# Fitting a Minibinder to a Natronomonas DUF3006 Protein

How does a small protein grip a surface where oily side chains sit among charged ones? That was the problem posed by our target, a DUF3006 family protein from Natronomonas. Its site included a helix mixing leucine and phenylalanine with arginine, followed by a loop. Covering such a surface displaces water, so any polar groups that become buried need new partners.

The target sequence: MTLEGTYTGTVDRITGGTAVCLVEDDGETVAERRVPVEDLPAGTAAGDVCSFTFDGGTLVGIKASPERTAERRRRLRERFEALSEPLDGTQEENG

The starting design, a 63-residue minibinder: RPVMEIPGPSPAQRNDIFAELAAQSGKGRSITFESRSRDFLRSLLRYVRRRGLRIRVRVRLAQ

The predicted pose of the binder on its target:
Amino acid sequence: MTLEGTYTGTVDRITGGTAVCLVEDDGETVAERRVPVEDLPAGTAAGDVCSFTFDGGTLVGIKASPERTAERRRRLRERFEALSEPLDGTQEENG
Amino acid sequence: RPVMEIPGPSPAQRNDIFAELAAQSGKGRSITFESRSRDFLRSLLRYVRRRGLRIRVRVRLAQ
Repeated sequence: MTLEGTYTGTVDRITGGTAVCLVEDDGETVAERRVPVEDLPAGTAAGDVCSFTFDGGTLVGIKASPERTAERRRRLRERFEALSEPLDGTQEENG
Repeated sequence: RPVMEIPGPSPAQRNDIFAELAAQSGKGRSITFESRSRDFLRSLLRYVRRRGLRIRVRVRLAQ
């Protein structure tokens, strides 16, 4: 599949001045790209969501997506709150 | 019991989960994780211990 247009992606890790980015389509990772850190938007960190723009399979642009980064983190918090339980406040003596 | 299923987290996912554990510290919560990755489950418990987080974390290894 030749990538064309703008895709959501995640900066997976940054190592040695290189960012490994996972490009997503419909919630699935469809490509991995390594980019120099200087090609990322200023202040980009591992875990951030970005838009990756391709022209004929060539990556030509990266923009931060702070709204999508915040949404992903909000969704995780919602999962935590839905799946976590209050600590049991009921005192039970040994039986 | 509800569980948070994380079969094989990417490093970015793991970092997000750790950040959320820290954010939930002190709120009187308990959470159970299930994963096929033993290393991930160990890292969760180590993170809670090393950071002194006040959250009950339980782990289950998926088949």

All structures and effects on binding were computed rather than measured. Each trial edited the best binder so far, which I call the parent.

## Trial 1: E20K/A23L

E20K/A23L appeared highly detrimental to predicted binding. In the binder's first helix, Glu20 had formed a salt bridge with target Arg77 and rested against Leu76 and Phe80, while binder Ala23 only grazed Arg77. The variant could not be placed reliably. Lysine may have turned attraction into repulsion, although the new leucine could have contributed.

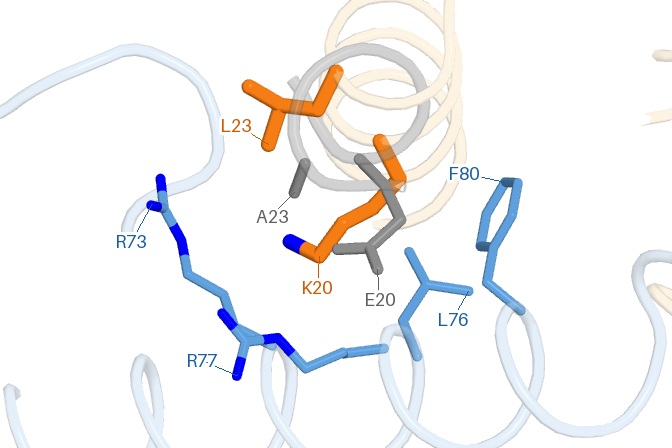
E20K/A23L is shown with old side chains gray, new ones orange, and target Arg73, Leu76, Arg77 and Phe80 blue. The close-ups each come from a single predicted structure, whose polar contacts are dashed; only those that persist from model to model count as bonds in the text.

## Trial 2: P2V/F33T

Next we modeled P2V/F33T, and it appeared to impair binding severely. Binder Pro2, in the opening loop, had contacted target Leu83, and binder Phe33, in the first strand, had met target Phe80. No dependable complex emerged, but a small, polar threonine was plausibly a poor substitute for an aromatic ring.

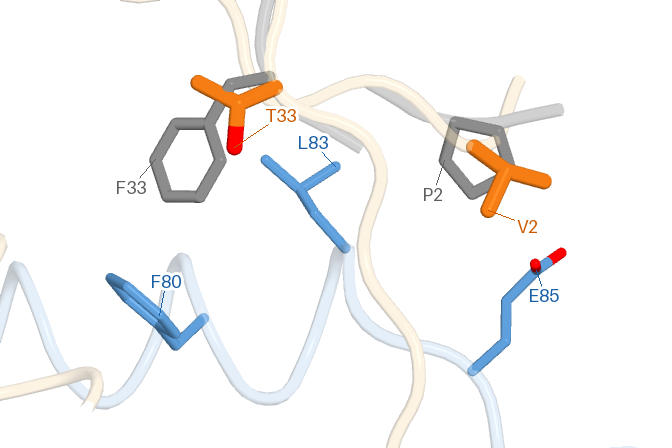
P2V/F33T is overlaid on the parent's pose beside target Phe80, Leu83 and Glu85.

## Trial 3: I17W/E20F

With I17W/E20F, predicted target engagement fell far below the parent's. Binder Ile17, in the first helix, had nestled against target Leu76 and Phe80. The new arrangement was uncertain. The large rings may have crowded the target helix, and phenylalanine could not preserve the salt bridge from binder Glu20.

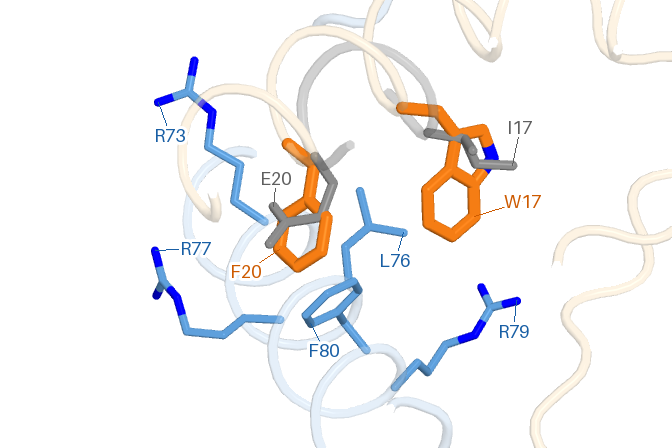
I17W/E20F is shown with target Leu76, Arg77 and Phe80.

## Trial 4: L21Y/R29K

Introducing L21Y/R29K greatly lowered predicted affinity. Binder Leu21 had touched target Phe80 from the first helix. Binder Arg29, in the first strand, had hydrogen-bonded to target Ser84, including its backbone, and lain along Glu85 and Pro86. Without a trustworthy structure, I could only suspect that tyrosine was too bulky or that lysine failed to reproduce arginine's hydrogen bonding.

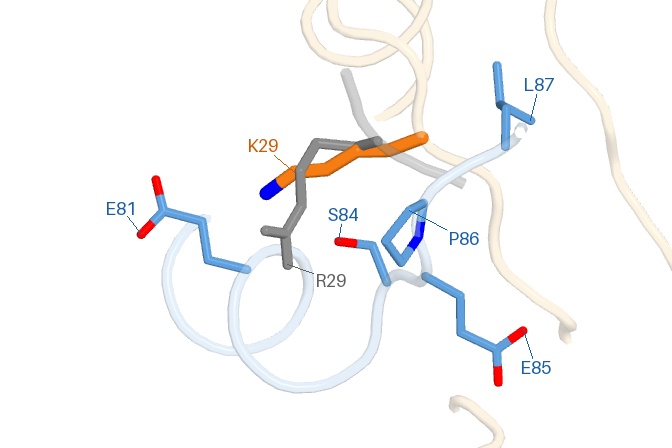
R29K is shown beside target Ser84, Glu85 and Pro86.

## Trial 5: I6A/R56K

The variant I6A/R56K gave a predicted loss of affinity. Binder Ile6 had brushed target Arg79 from the opening loop, and binder Arg56, in the second strand, had leaned on target Leu87. Both edits shortened side chains and perhaps gave up useful packing, though the new contacts remained unresolved.

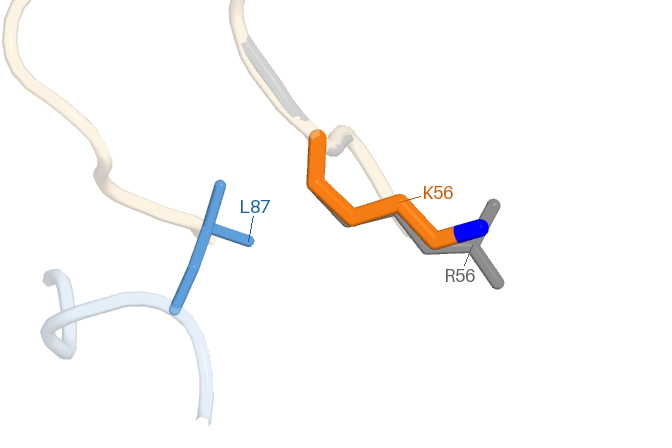
R56K is overlaid on the parent's pose beside target Leu87.

## Trial 6: G28R/I31R

G28R/I31R was worth a look, because it sharply impaired modeled binding. Binder Gly28, in a loop, had shared a backbone hydrogen bond with target Leu87, while binder Ile31 had reached from the first strand to target Phe80 and Ser84. The variant's placement was unclear. Replacing glycine may have strained the loop, and burying a charge against phenylalanine would probably have been costly.

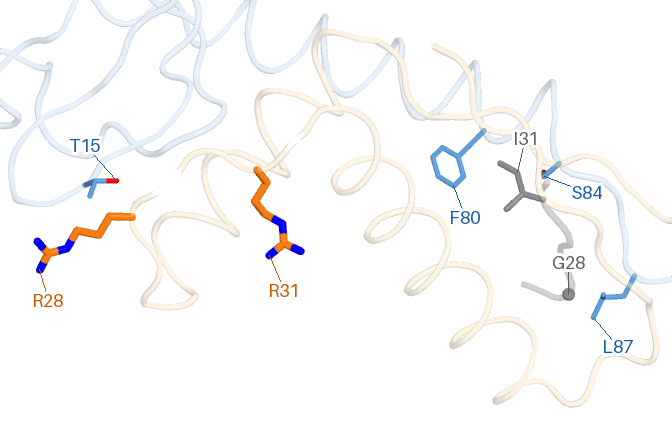
G28R/I31R is overlaid on the parent's pose with target Phe80, Ser84 and Leu87.

## Trial 7: V3F/R29G

V3F/R29G appeared detrimental to computed binding. Binder Val3, in the opening loop, had only skimmed target Leu83. No reliable geometry was available, but glycine at binder position 29 had no side chain to offer target Ser84. That was a plausible cause, though inseparable from the added phenylalanine.

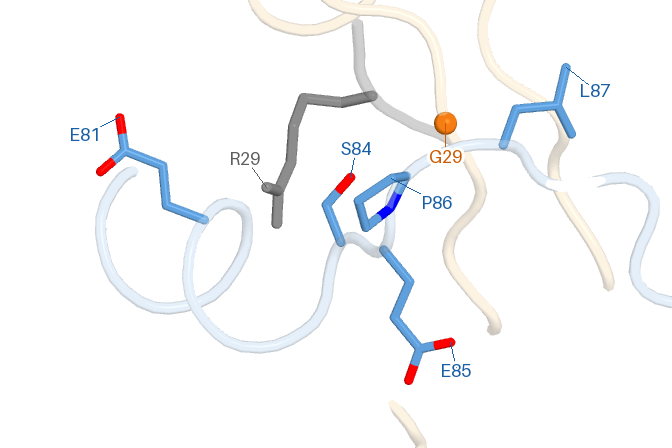
R29G is shown with target Ser84, Glu85 and Pro86.

## Trial 8: E20K/R29H

Here the modeled edits were E20K/R29H, and they appeared to weaken binding greatly. Lysine again replaced the acidic partner of target Arg77, while the shorter histidine replaced the arginine that had reached target Ser84. Either could have been responsible, and the complex was too uncertain to tell.

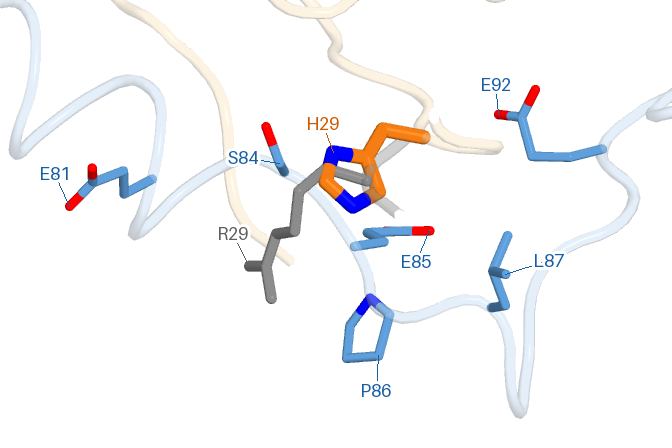
R29H is shown near target Ser84, Glu85, Pro86 and Glu92.

## Trial 9: P2V/V3H

The effect of P2V/V3H was reduced predicted engagement relative to the parent. Both binder residues had been near target Leu83, with proline making the fuller contact. This variant also lacked a reliable placement. Losing proline's rigid ring may have loosened the opening loop, although P2V was never tested alone.

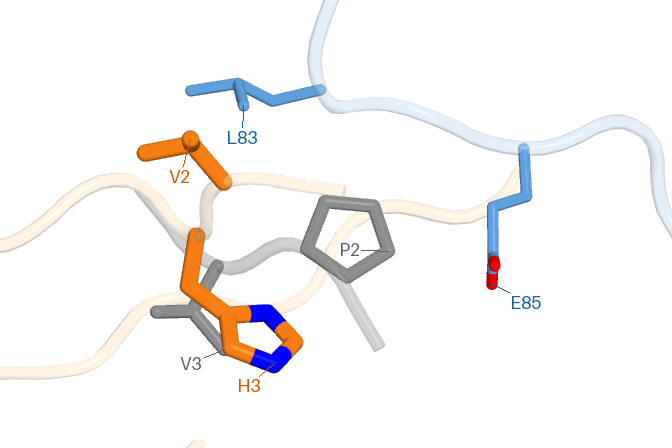
P2V/V3H is overlaid on the parent's pose near target Leu83 and Glu85.

## Trial 10: R1S/L21I

Introducing R1S/L21I raised predicted affinity, and this variant became the parent. Binder Arg1 had grazed target Glu85, whereas Ser1 grazed target Glu93 and Gly95. Binder Ile21 met target Phe80, as leucine had. These contacts did not explain the gain, and neither edit could take the credit alone.

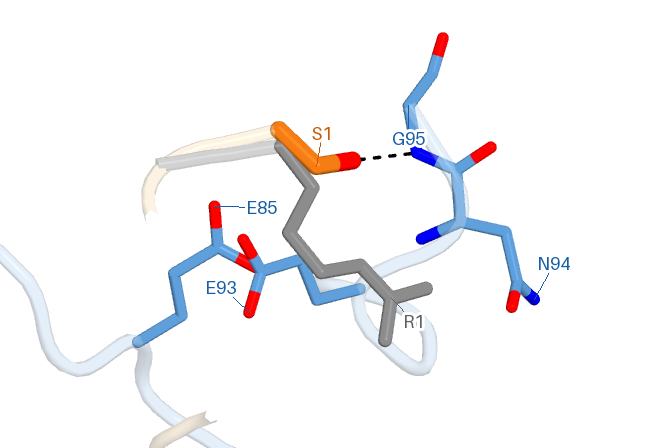
R1S is shown with target Glu85, Glu93, Asn94 and Gly95.

## Trial 11: G8D/P11D

The variant G8D/P11D gave a large predicted gain in affinity, and both edits were carried forward. Binder loop position 8 made no lasting target contact before or after. In the first helix, binder Pro11 had rested against target Asp12. Its replacement, Asp11, made a backbone hydrogen bond to that residue and a salt bridge to target Arg13.

Unlike proline, aspartate has a backbone NH to donate. The new bonds may have outweighed the repulsion between the nearby aspartates, though G8D could also have helped.

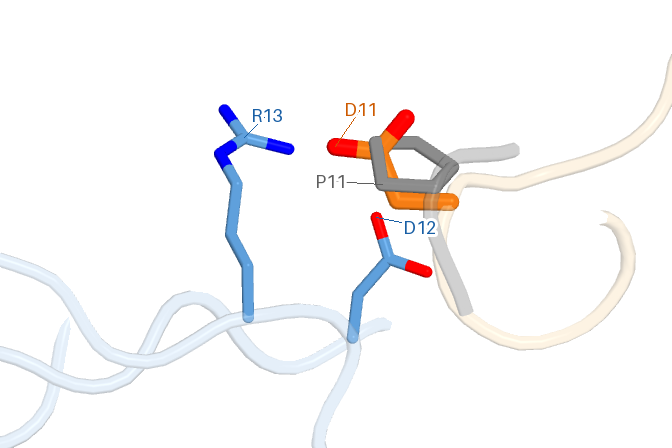
P11D is shown beside target Asp12 and Arg13.

## Trial 12: D16P/I21V

D16P/I21V deserved attention, because it badly impaired predicted binding. Binder Asp16 had formed a salt bridge with target Arg73, whereas proline only brushed target Leu76. Binder Val21 still touched target Phe80, but binder Asp11 lost its backbone hydrogen bond to target Asp12. That distant loss suggested that proline had distorted the first helix.

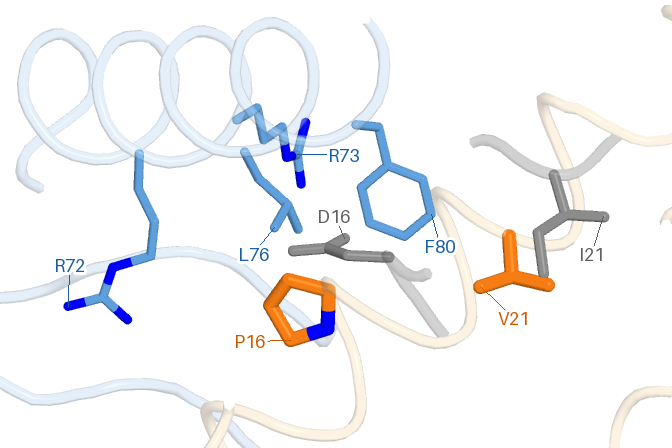
D16P/I21V is shown with target Arg73, Leu76 and Phe80.

## Trial 13: M4I/R29L

M4I/R29L appeared unfavorable for modeled binding. In the opening loop, binder Met4 had spanned target Arg79, Phe80 and Leu83, and isoleucine no longer reached Arg79. Binder Leu29 stayed against target Ser84 but lost arginine's hydrogen bonds and its contact with target Glu85. Both edits thinned the interface, so both may have mattered.

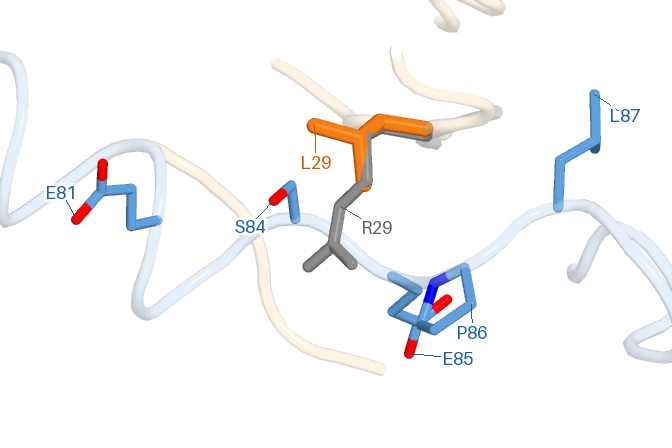
R29L is shown beside target Ser84, Glu85 and Pro86.

## Trial 14: S10T/D11P

We then modeled S10T/D11P, which appeared to impair binding severely. In the binder's loop, Thr10 kept serine's hydrogen bond to target Asp12 and added contact with target Leu22. Restoring binder Pro11 traded the backbone hydrogen bond to target Asp12 and the salt bridge to Arg13 for simple packing against Asp12. This strengthened the case for aspartate without isolating it.

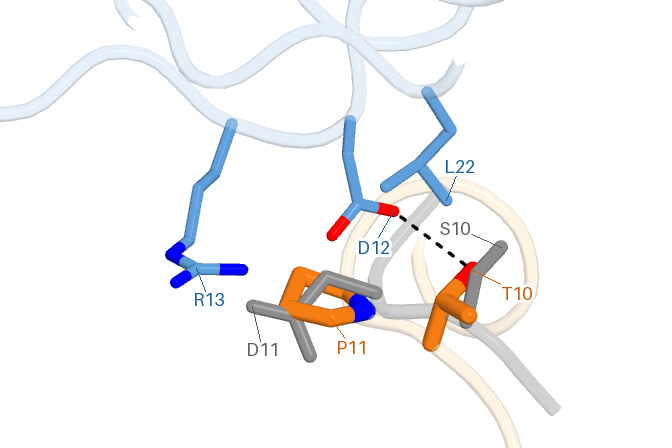
S10T/D11P is shown with target Asp12, Arg13 and Leu22.

## Trial 15: S1A/E20P

With S1A/E20P, computed engagement dropped below the parent's. Binder position 1 skimmed target Glu85 either way. Binder Pro20 lay against target Leu76 and Phe80 but lost glutamate's contact and salt bridge with Arg77. Binder Asp11 gained packing against target Asp12, apparently too little to offset the missing charge pair or possible helix strain.

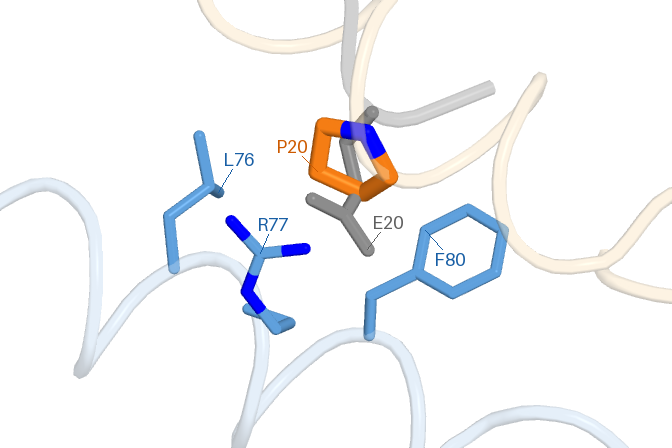
E20P is shown with target Leu76, Arg77 and Phe80.

## Trial 16: D16A/I21M

Introducing D16A/I21M raised predicted affinity, making this the new parent. Binder Ala16 gave up the salt bridge to target Arg73 and only grazed Leu76, while binder Met21 maintained contact with target Phe80. The contacts alone did not explain the improvement. Alanine may have steadied the helix, or flexible methionine may have fitted the ring better.

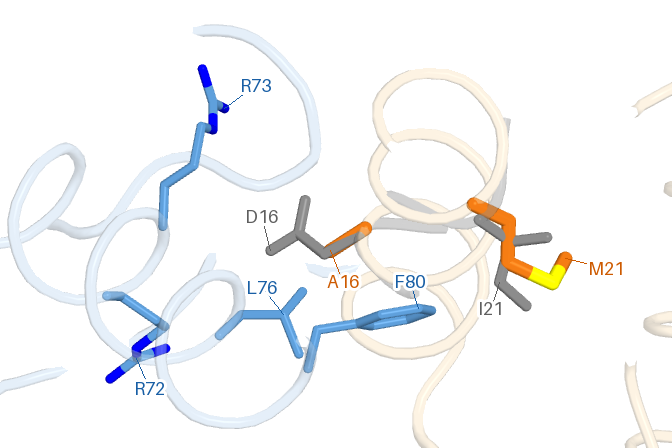
D16A/I21M is shown with target Arg73, Leu76 and Phe80.

## Trial 17: A16E/R29L

The variant A16E/R29L brought a predicted loss of affinity. Binder Glu16 settled against target Arg72, replacing alanine's light touch on target Leu76. Binder Leu29 still met target Ser84, but without hydrogen bonds or contact with Glu85 and Pro86. Both trials containing R29L had fared worse, which suggested a role for those interactions.

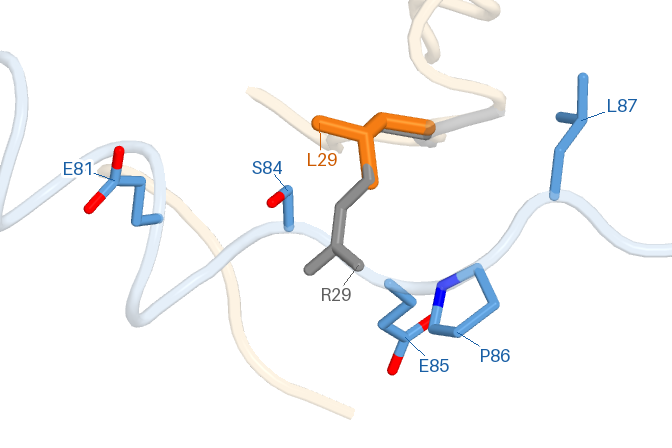
R29L is shown near target Ser84, Glu85, Pro86 and Leu87.

## Trial 18: R29N/I31E

R29N/I31E merited a look, because it greatly impaired predicted binding. No dependable complex was obtained. Asparagine probably lacked arginine's reach along target Ser84 through Pro86, and glutamate put a charge where binder Ile31 had covered target Phe80. Variants with either charge at position 31 had now fared poorly, though always alongside another edit.

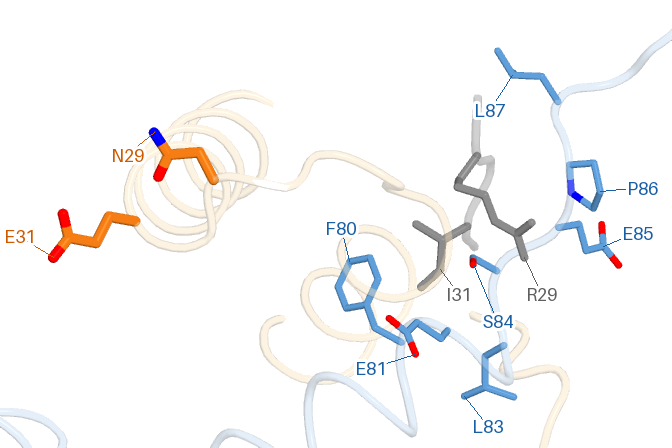
R29N/I31E is overlaid on the parent's pose with target Phe80, Ser84, Glu85 and Pro86.

## What this target asked of a binder

The best design came from trial 16. It carried R1S/G8D/P11D/D16A/L21M relative to the start, with far better predicted binding and a confidently modeled interface.

Its sequence: SPVMEIPDPSDAQRNAIFAEMAAQSGKGRSITFESRSRDFLRSLLRYVRRRGLRIRVRVRLAQ

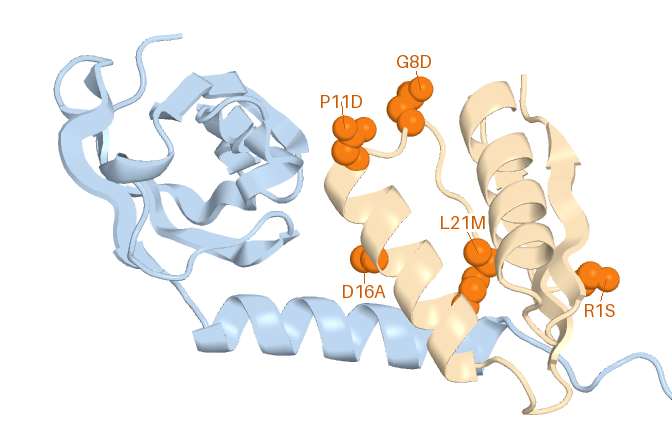
The final complex is shown with the target pale blue, the binder pale orange, and side chains that differ from the start as orange spheres.

The predictions favored a largely nonpolar cradle around target Phe80, built from binder Met4, Met21, Ile31, Phe33 and Ile55, with Glu20 and Gln24 alongside. Binder Ile17 covered target Leu76, and binder Pro2 and Met4 covered target Leu83. Isoleucine and methionine at binder position 21 appeared in improved designs, and tyrosine and valine in poorer ones.

Around that cradle, they favored an acid at binder position 20 for target Arg77, and arginine at binder position 29 for target Ser84. Binder Gly28 and Ser30 held the backbone of target Leu87 and Glu85, respectively, with binder Arg56 resting on Leu87. Binder Ser10, Asp11 and Ala12 hydrogen-bonded to target Asp12. The salt bridges to target Arg13 and Arg73 were absent from the final model, and a small alanine sufficed at binder position 16.

Because edits came in pairs, the warnings remained inferences. The predictions disfavored binders with proline at positions 11, 16 or 20, large rings at 17, 20 or 21, lysine at 20, charge at 31, a small polar residue at 33, or any tested replacement for Arg29. They favored keeping the hydrophobic center intact and giving the polar groups around it suitable partners.